# A nanobody against a Pseudoalteromonas phosphatase

The target was a phosphatase from Pseudoalteromonas, possibly a single domain of it, and the binder was a 119-residue nanobody. All structures and binding effects described here were inferred by computation, not observed in experiments.

Target sequence: MEHFCDLTAYHGVIFDMDGTLVDSDIALAKAIAPWCKMHDLDLDMVLSEGRGIRFEDFISRFVPHLDIHKEVKSLEGSEAVFADNVCEVAGANTFIRHLNQLQLPWVLATSADRENAVNRMQNSDLPVPSTMVTAEDVQRGKPDPEPFVIAASKLGVSSSACLVFEDSDAGVKGALAAGCDVVVVGSFCQLAHPNIVARVSDYNAWNEVLSAKVNTCKN

Starting nanobody: QLQLVESGGGLVQPGGSLRLSCEASGFTFSDAPMYWYRQAPGKQRELVAFISPDGSTYYADSVKGRFTISRDNAKNTVYLQMNSLRPEDTAIYYCVTGLGGYHRGNEYWGKGTPVTVSS

Co-folded model of the target and the binder:
Amino acid sequence: MEHFCDLTAYHGVIFDMDGTLVDSDIALAKAIAPWCKMHDLDLDMVLSEGRGIRFEDFISRFVPHLDIHKEVKSLEGSEAVFADNVCEVAGANTFIRHLNQLQLPWVLATSADRENAVNRMQNSDLPVPSTMVTAEDVQRGKPDPEPFVIAASKLGVSSSACLVFEDSDAGVKGALAAGCDVVVVGSFCQLAHPNIVARVSDYNAWNEVLSAKVNTCKN
Amino acid sequence: QLQLVESGGGLVQPGGSLRLSCEASGFTFSDAPMYWYRQAPGKQRELVAFISPDGSTYYADSVKGRFTISRDNAKNTVYLQMNSLRPEDTAIYYCVTGLGGYHRGNEYWGKGTPVTVSS
């Protein structure tokens, strides 16, 4: 049974994108598969070990002999080709509307480059926030806390006052290291930690709870 | 009761150095992220440096290479070593932390220590 937390306890929300707001599993698999074949890499290994981290960080760790700039450019270009193969994680748009009604500010912190982040949000019919943290904005990507510390700073609060939504081991570790509380989305991340305050498969059940609350301006 | 007490501020000439300290009590310091913020006259508070419980660090671009954050878990103390100080570093410097659990989503701020860099 899904458990929820009190959103009003937080001063800001930080969303991961892929696997958290955007269901991009098919698009990413299609984009990365030719690259894996070219370099004799197992696609399932790359998709699992690379989940939540930047391409440059994956390449540095697992295939450091490759030209990082060249390979990242190739992978980002391939992602742009499959940008249509995405949709929102169920209920994500409605959940964002609830956050806006609560006047709870939110921002993206994604390992994707900025162009692909904008494209995937648009192609999923999700609002593109004016503020986001992308691969270009960090020196160290997830699981380093830097993306979440920068994201909280852009919201004008400490990262300890933020609730992070994340689907990956790398992202959850980065958010926890930044001092955030975390909601795990989906079933990929099985990490246990006292600051993981909820686990959800999608946003539908939470949206029902939020819609059922009596909001009265007369009182 | 949670307390954050900053010290080590003062008046210094440009190019000089200061070491700020923040002694913490009332929580499990070794589990907590620690932050240094500053607020210059007429400006909003800005994050200067961050250190995670495991020692990962972050610095604002304006101080990168000049400031170093560190922590001593045995003394429940976080430090900010400030080198090559400039007049634009003049501000009140605040020690900050956040806690999970019952007090989820809350920030806790020290009273601040003033730093003046004056030619």

Numbering runs sequentially along each chain, not by an antibody scheme, and every substitution belongs to the nanobody.

At the start, CDR2 lay across a largely nonpolar patch. Its F50 rested on target P145, V149 and A178, Y58 on target E146, V149 and I150, and S56 on target P145, while the T57 backbone hydrogen-bonded to target R140. In CDR1, P33 sat against target G179, and Y35 hydrogen-bonded to target S159, S160 and the A178 backbone. Framework Y37 and CDR3 E107 both bonded to target S158. Also in CDR3, R104 lay against target Y10 and V197, formed a salt bridge with target D181 and bonded to the target P194 backbone.

## 1. D31→E + G100→R + R104→G

The combination D31→E + G100→R + R104→G was predicted to be beneficial and became the baseline. G100 had only grazed target D181 and N195, whereas R100 hydrogen-bonded to target N195 and the L176 backbone. Position 104 gave up its salt bridge and packing, but the glycine bonded to target D181 through its backbone. Position 31 had no lasting contact in either form, and binder E107 lost its packing against target S158.

Arginine may be better placed at 100, with glycine letting the loop's backbone approach the target, but no substitution could be credited individually.

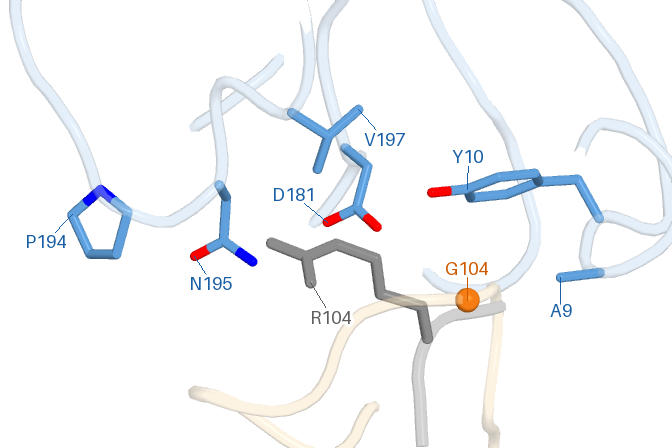
R104→G near target Y10, D181, P194 and V197, with the old side chain gray, the new residue orange and the target's residues blue. Throughout, dashed lines are the polar contacts of just the one model drawn; the text goes by what most predictions agree on, which may be fewer bonds.

## 2. H103→S

H103→S was expected to hurt and was not kept. This CDR3 histidine had rested against target V197, while serine only brushed target A9. Elsewhere, binder Y35 and R100 gained contacts and Y37 lost its packing on target S158. Serine was probably too short to cover the valine as the ring had.

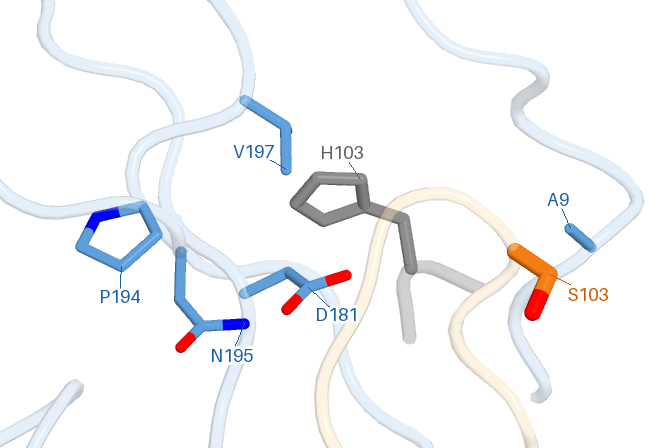
H103→S with target A9, P194 and V197.

## 3. Y58→L

The prediction for Y58→L was deleterious, so tyrosine stayed. Leucine preserved the CDR2 contacts with target E146 and V149 but no longer reached target I150. Hydrophobicity alone seemed insufficient on a patch that a longer, flatter ring could span.

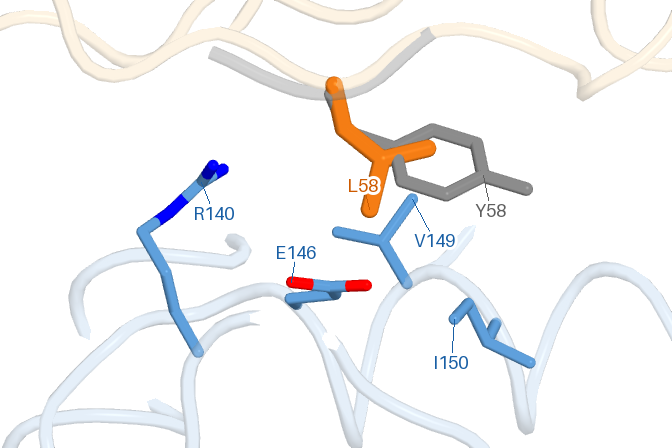
Y58→L beside target E146, V149 and I150.

## 4. S52→L + H103→R + G105→I

S52→L + H103→R + G105→I was predicted to be strongly deleterious and was dropped. In the baseline, S52 of CDR2 skimmed target P145 and A177, H103 lay on target V197, and G105 of CDR3 lightly met target A9, Y10, S160 and A161. The variant could not be placed reliably, so its contacts were unknown. Three larger side chains may have crowded the interface.

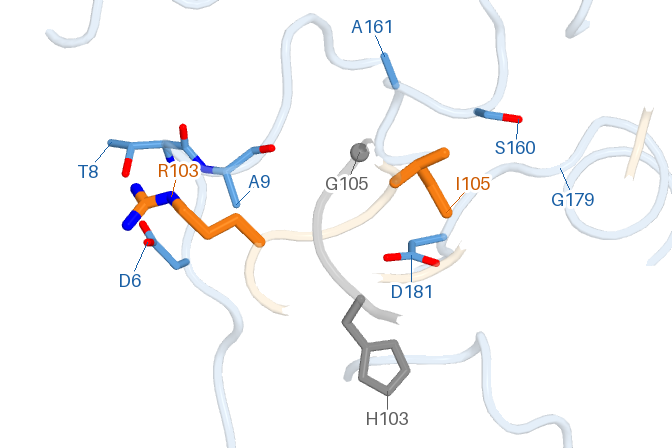
G105→I and H103→R laid onto the baseline pose near target A9, S160, A161 and D181.

## 5. E107→F

E107→F was expected to hurt greatly, leaving the baseline unchanged. Glutamate had hydrogen-bonded to both the side chain and the backbone of target S158. A phenyl ring cannot replace those bonds, which may explain why no dependable binding arrangement emerged.

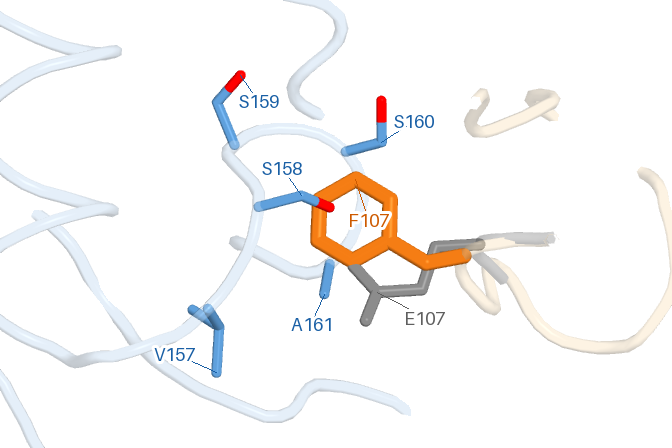
E107→F overlaid on the baseline pose beside target S158, S160 and A161.

## 6. Y35→N + F50→P + R100→K

Together, Y35→N + F50→P + R100→K were predicted to be highly deleterious and were discarded. The modelled complex was too uncertain to interpret. Asparagine probably lacked the reach of Y35 toward target S159 and S160, and proline removed the ring over target P145 and V149 while possibly distorting the nanobody's strand. Lysine might not have reproduced the bonds from R100 to target L176 and N195. These effects could not be separated.

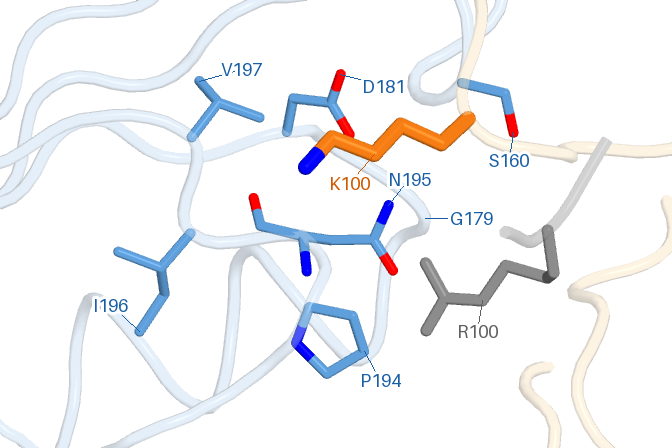
R100→K laid onto the baseline pose near target G179, D181 and N195.

## 7. Y35→H + S52→I + R100→S

Y35→H + S52→I + R100→S was expected to hurt severely and was not carried forward. It yielded no trustworthy placement. The hydrogen-bonding side chains at 35 and 100 both became shorter, while a branched one was added near target P145 and A177. Lost reach, crowding or both could have been responsible.

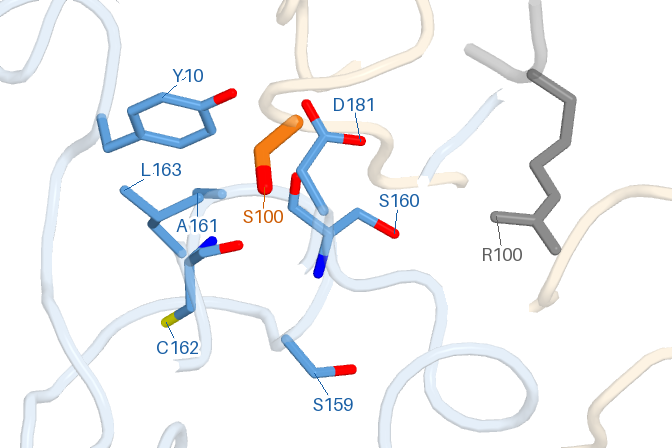
R100→S overlaid on the baseline pose with target Y10, S160 and D181.

## 8. H103→I

H103→I was predicted to be strongly deleterious, and histidine remained. Isoleucine might seem a natural partner for target V197, yet the nanobody's position became uncertain. Alongside the serine result, this suggested that histidine's flat shape or polar ring mattered beyond simple nonpolar bulk.

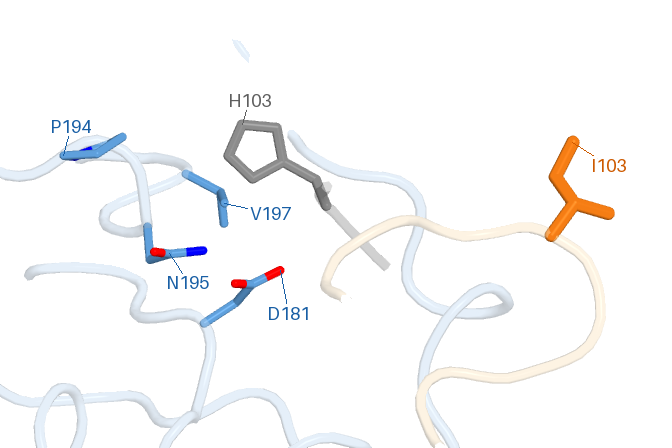
H103→I laid onto the baseline pose beside target P194, N195 and V197.

## 9. F50→H

F50→H was expected to hurt substantially and was set aside. Phenylalanine had covered target P145, V149 and A178, and the variant had no well-defined binding mode. Those nonpolar side chains offer histidine's nitrogens no partners, so the site appeared to need hydrophobicity as well as a ring.

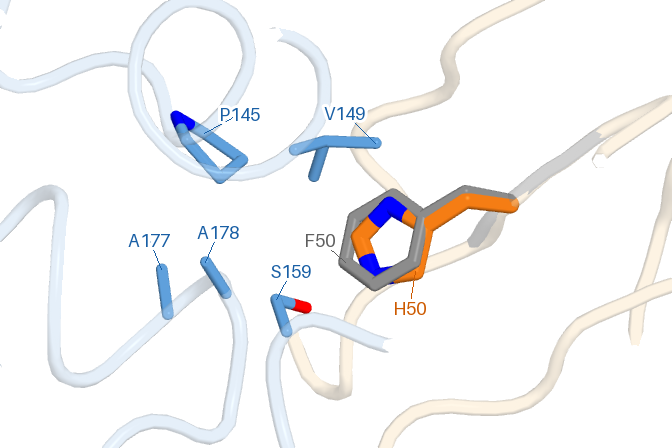
F50→H overlaid on the baseline pose with target P145, V149 and A178.

## 10. A32→S

A32→S was expected to help and joined the baseline. Neither residue at this CDR1 position made a persistent target contact. In CDR3, however, R100 gained packing against target N195, and the Y102 backbone gained a hydrogen bond to the same residue. The benefit may have been indirect, through a small adjustment of the loops.

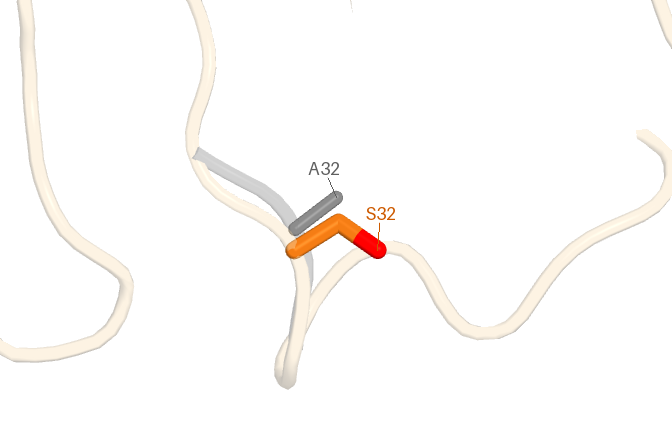
A32→S, with no target residue close enough to be drawn.

## 11. P33→T

For P33→T, the prediction was strongly deleterious, and proline was retained. Its ring had fitted against target G179, whereas the threonine variant could not be positioned with confidence. Glycine leaves the target backbone exposed, and proline may have suited that surface while also stiffening CDR1.

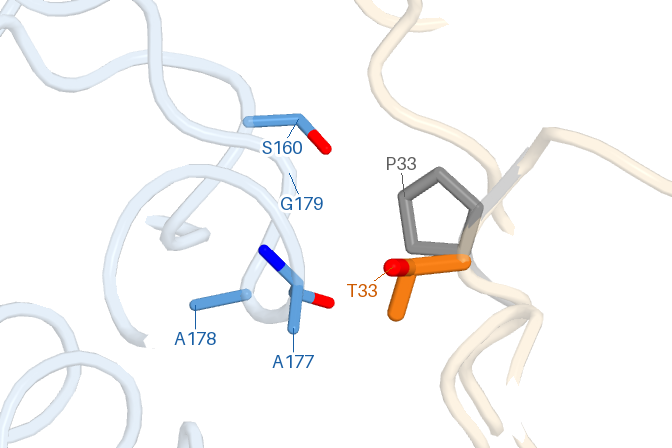
P33→T laid onto the baseline pose near target A177, A178 and G179.

## 12. F50→M + Y58→R + E107→D

F50→M + Y58→R + E107→D was predicted to be highly deleterious and was not kept. No reliable new contacts could be read. Both aromatic rings around target V149 had given way to flexible chains, one of them charged, and the acid facing target S158 was shorter. Loss of the rings was a plausible cause, though this trial did not isolate it.

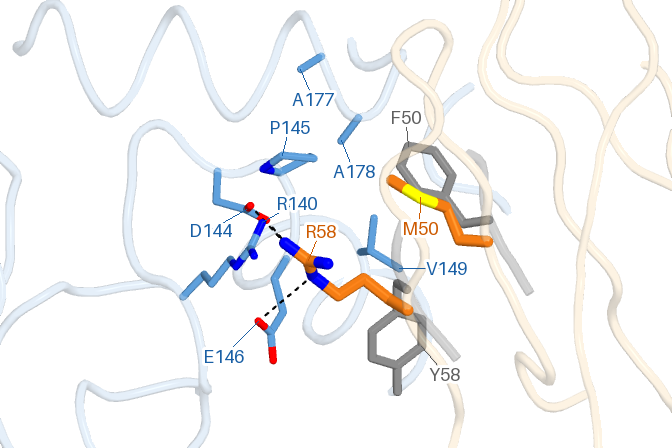
Y58→R and F50→M with target P145, E146, V149 and A178.

## 13. R100→K + H103→G + E107→D

R100→K + H103→G + E107→D was expected to hurt, so the baseline stood. Lysine formed a salt bridge with target D181 and bonded to the target S160 and G179 backbones, but lacked arginine's hydrogen bonds to target L176 and N195. G103 lost histidine's contacts with target P194 and V197 and merely grazed target Y10. D107 still bonded to target S158 and also packed against it, while binder Y102 lost its bond to target N195.

A new salt bridge thus did not guarantee improvement, perhaps because the hold on target P194, N195 and V197 loosened.

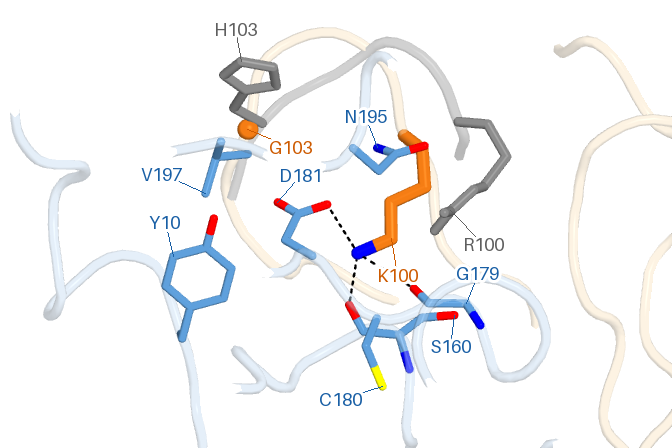
R100→K and H103→G near target S160, D181, N195 and V197.

## 14. F50→S + G98→H + G105→H

F50→S + G98→H + G105→H was predicted to be severely deleterious and was dropped. The complex had no credible geometry. Serine removed the nonpolar cover of F50, and histidines replaced two CDR3 glycines: G98, close to target S160, and G105, whose backbone bonded to that of target A9. Lost packing or a crowded, less flexible loop could each have contributed.

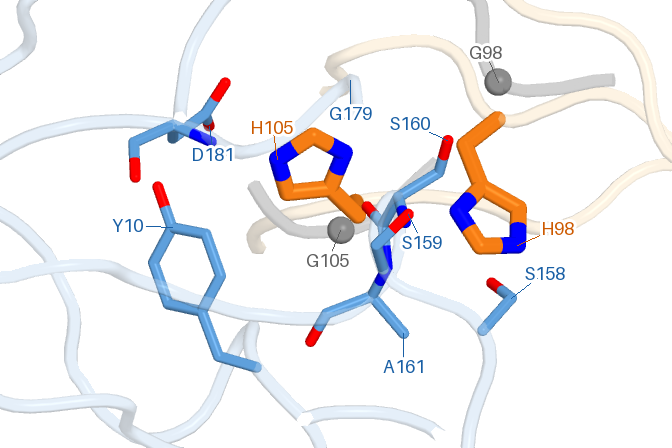
G105→H and G98→H overlaid on the baseline pose near target Y10, S160, A161 and D181.

## 15. P53→A

P53→A was predicted to be beneficial and entered the baseline. This CDR2 proline had only brushed target A177, and alanine made no lasting contact. The contacts did not explain the gain, although releasing proline's backbone constraint might have let the loop settle.

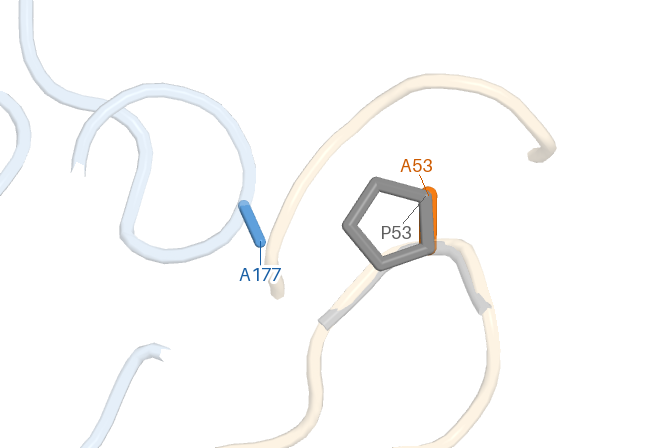
P53→A beside target A177.

## 16. P33→N + F50→W + Y58→W

P33→N + F50→W + Y58→W was expected to hurt greatly and was discarded. The nanobody's placement was unresolved. Tryptophans may have been too large for the patch around target V149, but the proline against target G179 was also gone, and replacing it alone had been costly in trial 11.

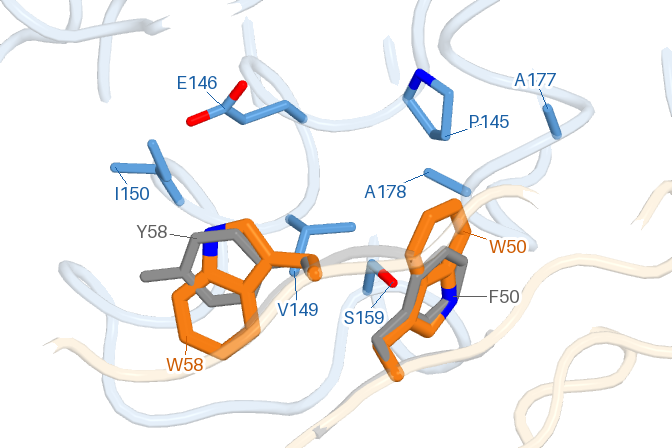
Y58→W and F50→W laid onto the baseline pose with target P145, E146, V149 and I150.

## 17. H103→G

On its own, H103→G was predicted to be strongly deleterious and was not adopted. The bond to the target P194 backbone and the packing on target V197 gave way to glancing contact with target Y10 and D181. Binder R100 also lost its bond to the target C180 backbone, and Y102 its bond to target N195, suggesting that histidine helped organize CDR3. The penalty exceeded that in trial 13, where both the baseline and the accompanying substitutions differed.

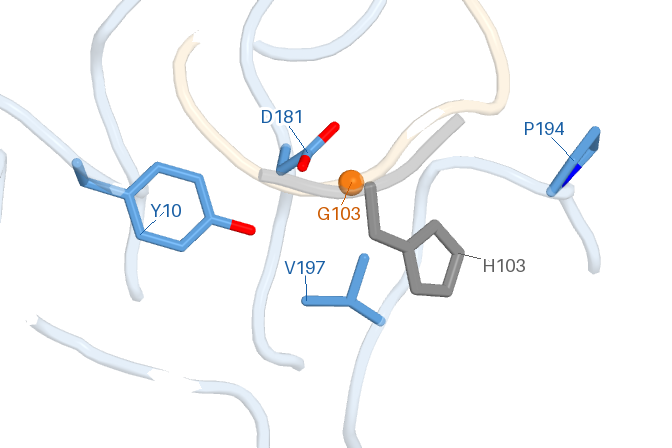
H103→G with target Y10, D181, P194 and V197.

## 18. N106→D

N106→D was expected to hurt severely, so asparagine stayed. It had made only light contact with target S160, and aspartate made no steady contact. Elsewhere in CDR3, R100, Y102 and H103 lost their bonds to target C180, N195 and P194, respectively, although R100 and E107 gained bonds to the target L176 and S158 backbones. The added charge may have shifted the loop.

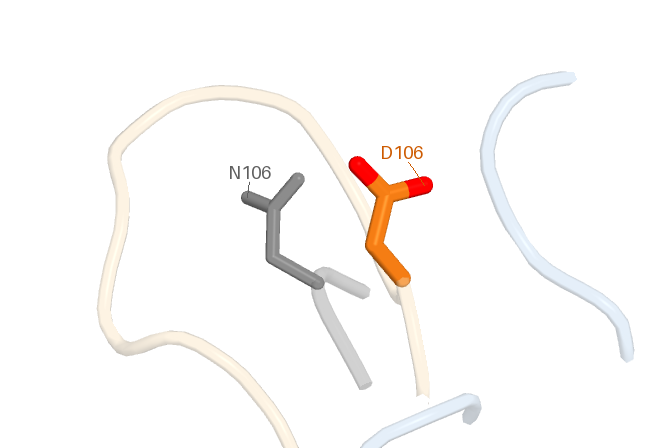
N106→D, with no target residue near enough to be drawn.

## The final design and what the target wants

The best design was the baseline from trial 15, carrying D31→E + A32→S + P53→A + G100→R + R104→G. It was predicted to be far better than the start, with a confidently modelled interface.

Final nanobody: QLQLVESGGGLVQPGGSLRLSCEASGFTFSESPMYWYRQAPGKQRELVAFISADGSTYYADSVKGRFTISRDNAKNTVYLQMNSLRPEDTAIYYCVTGLRGYHGGNEYWGKGTPVTVSS

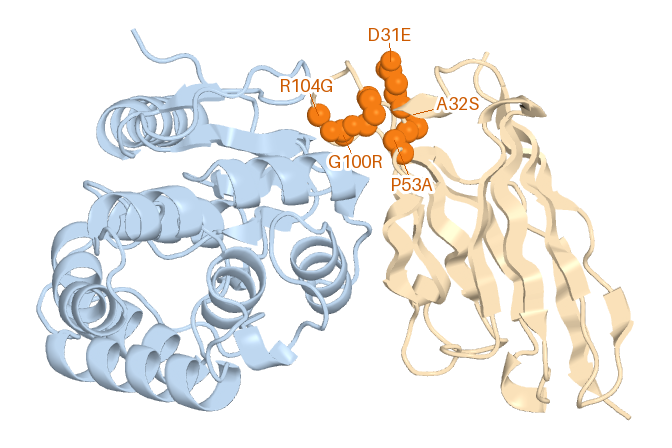
The whole final complex, with the target pale blue, the binder pale orange and the side chains that differ from the start as orange spheres.

The predictions favored aromatic cover for target P145, V149 and I150, supplied by phenylalanine at binder position 50 and tyrosine at 58. They also favored proline at 33 against target G179 and a hydrogen-bond acceptor such as glutamate at 107 facing target S158. Binder Y35 bonded to target S159 and S160, though it was never replaced alone.

In CDR3, the preferred arrangement had R100 reaching the target G179 and C180 backbones and H103 engaging target P194 and V197. The loop's own backbone bonded to target N195 through G101 and Y102, and to target Y10 and D181 through G104. Away from direct contact, serine at 32 and alanine at 53 were favored.

The predictions argued against a polar residue at binder position 50, a shorter side chain at 58, a nonpolar ring at 107, aspartate at 106, and replacing P33 or H103. Added bulk at 52, 98 or 105 also looked risky, but was tested only in combinations.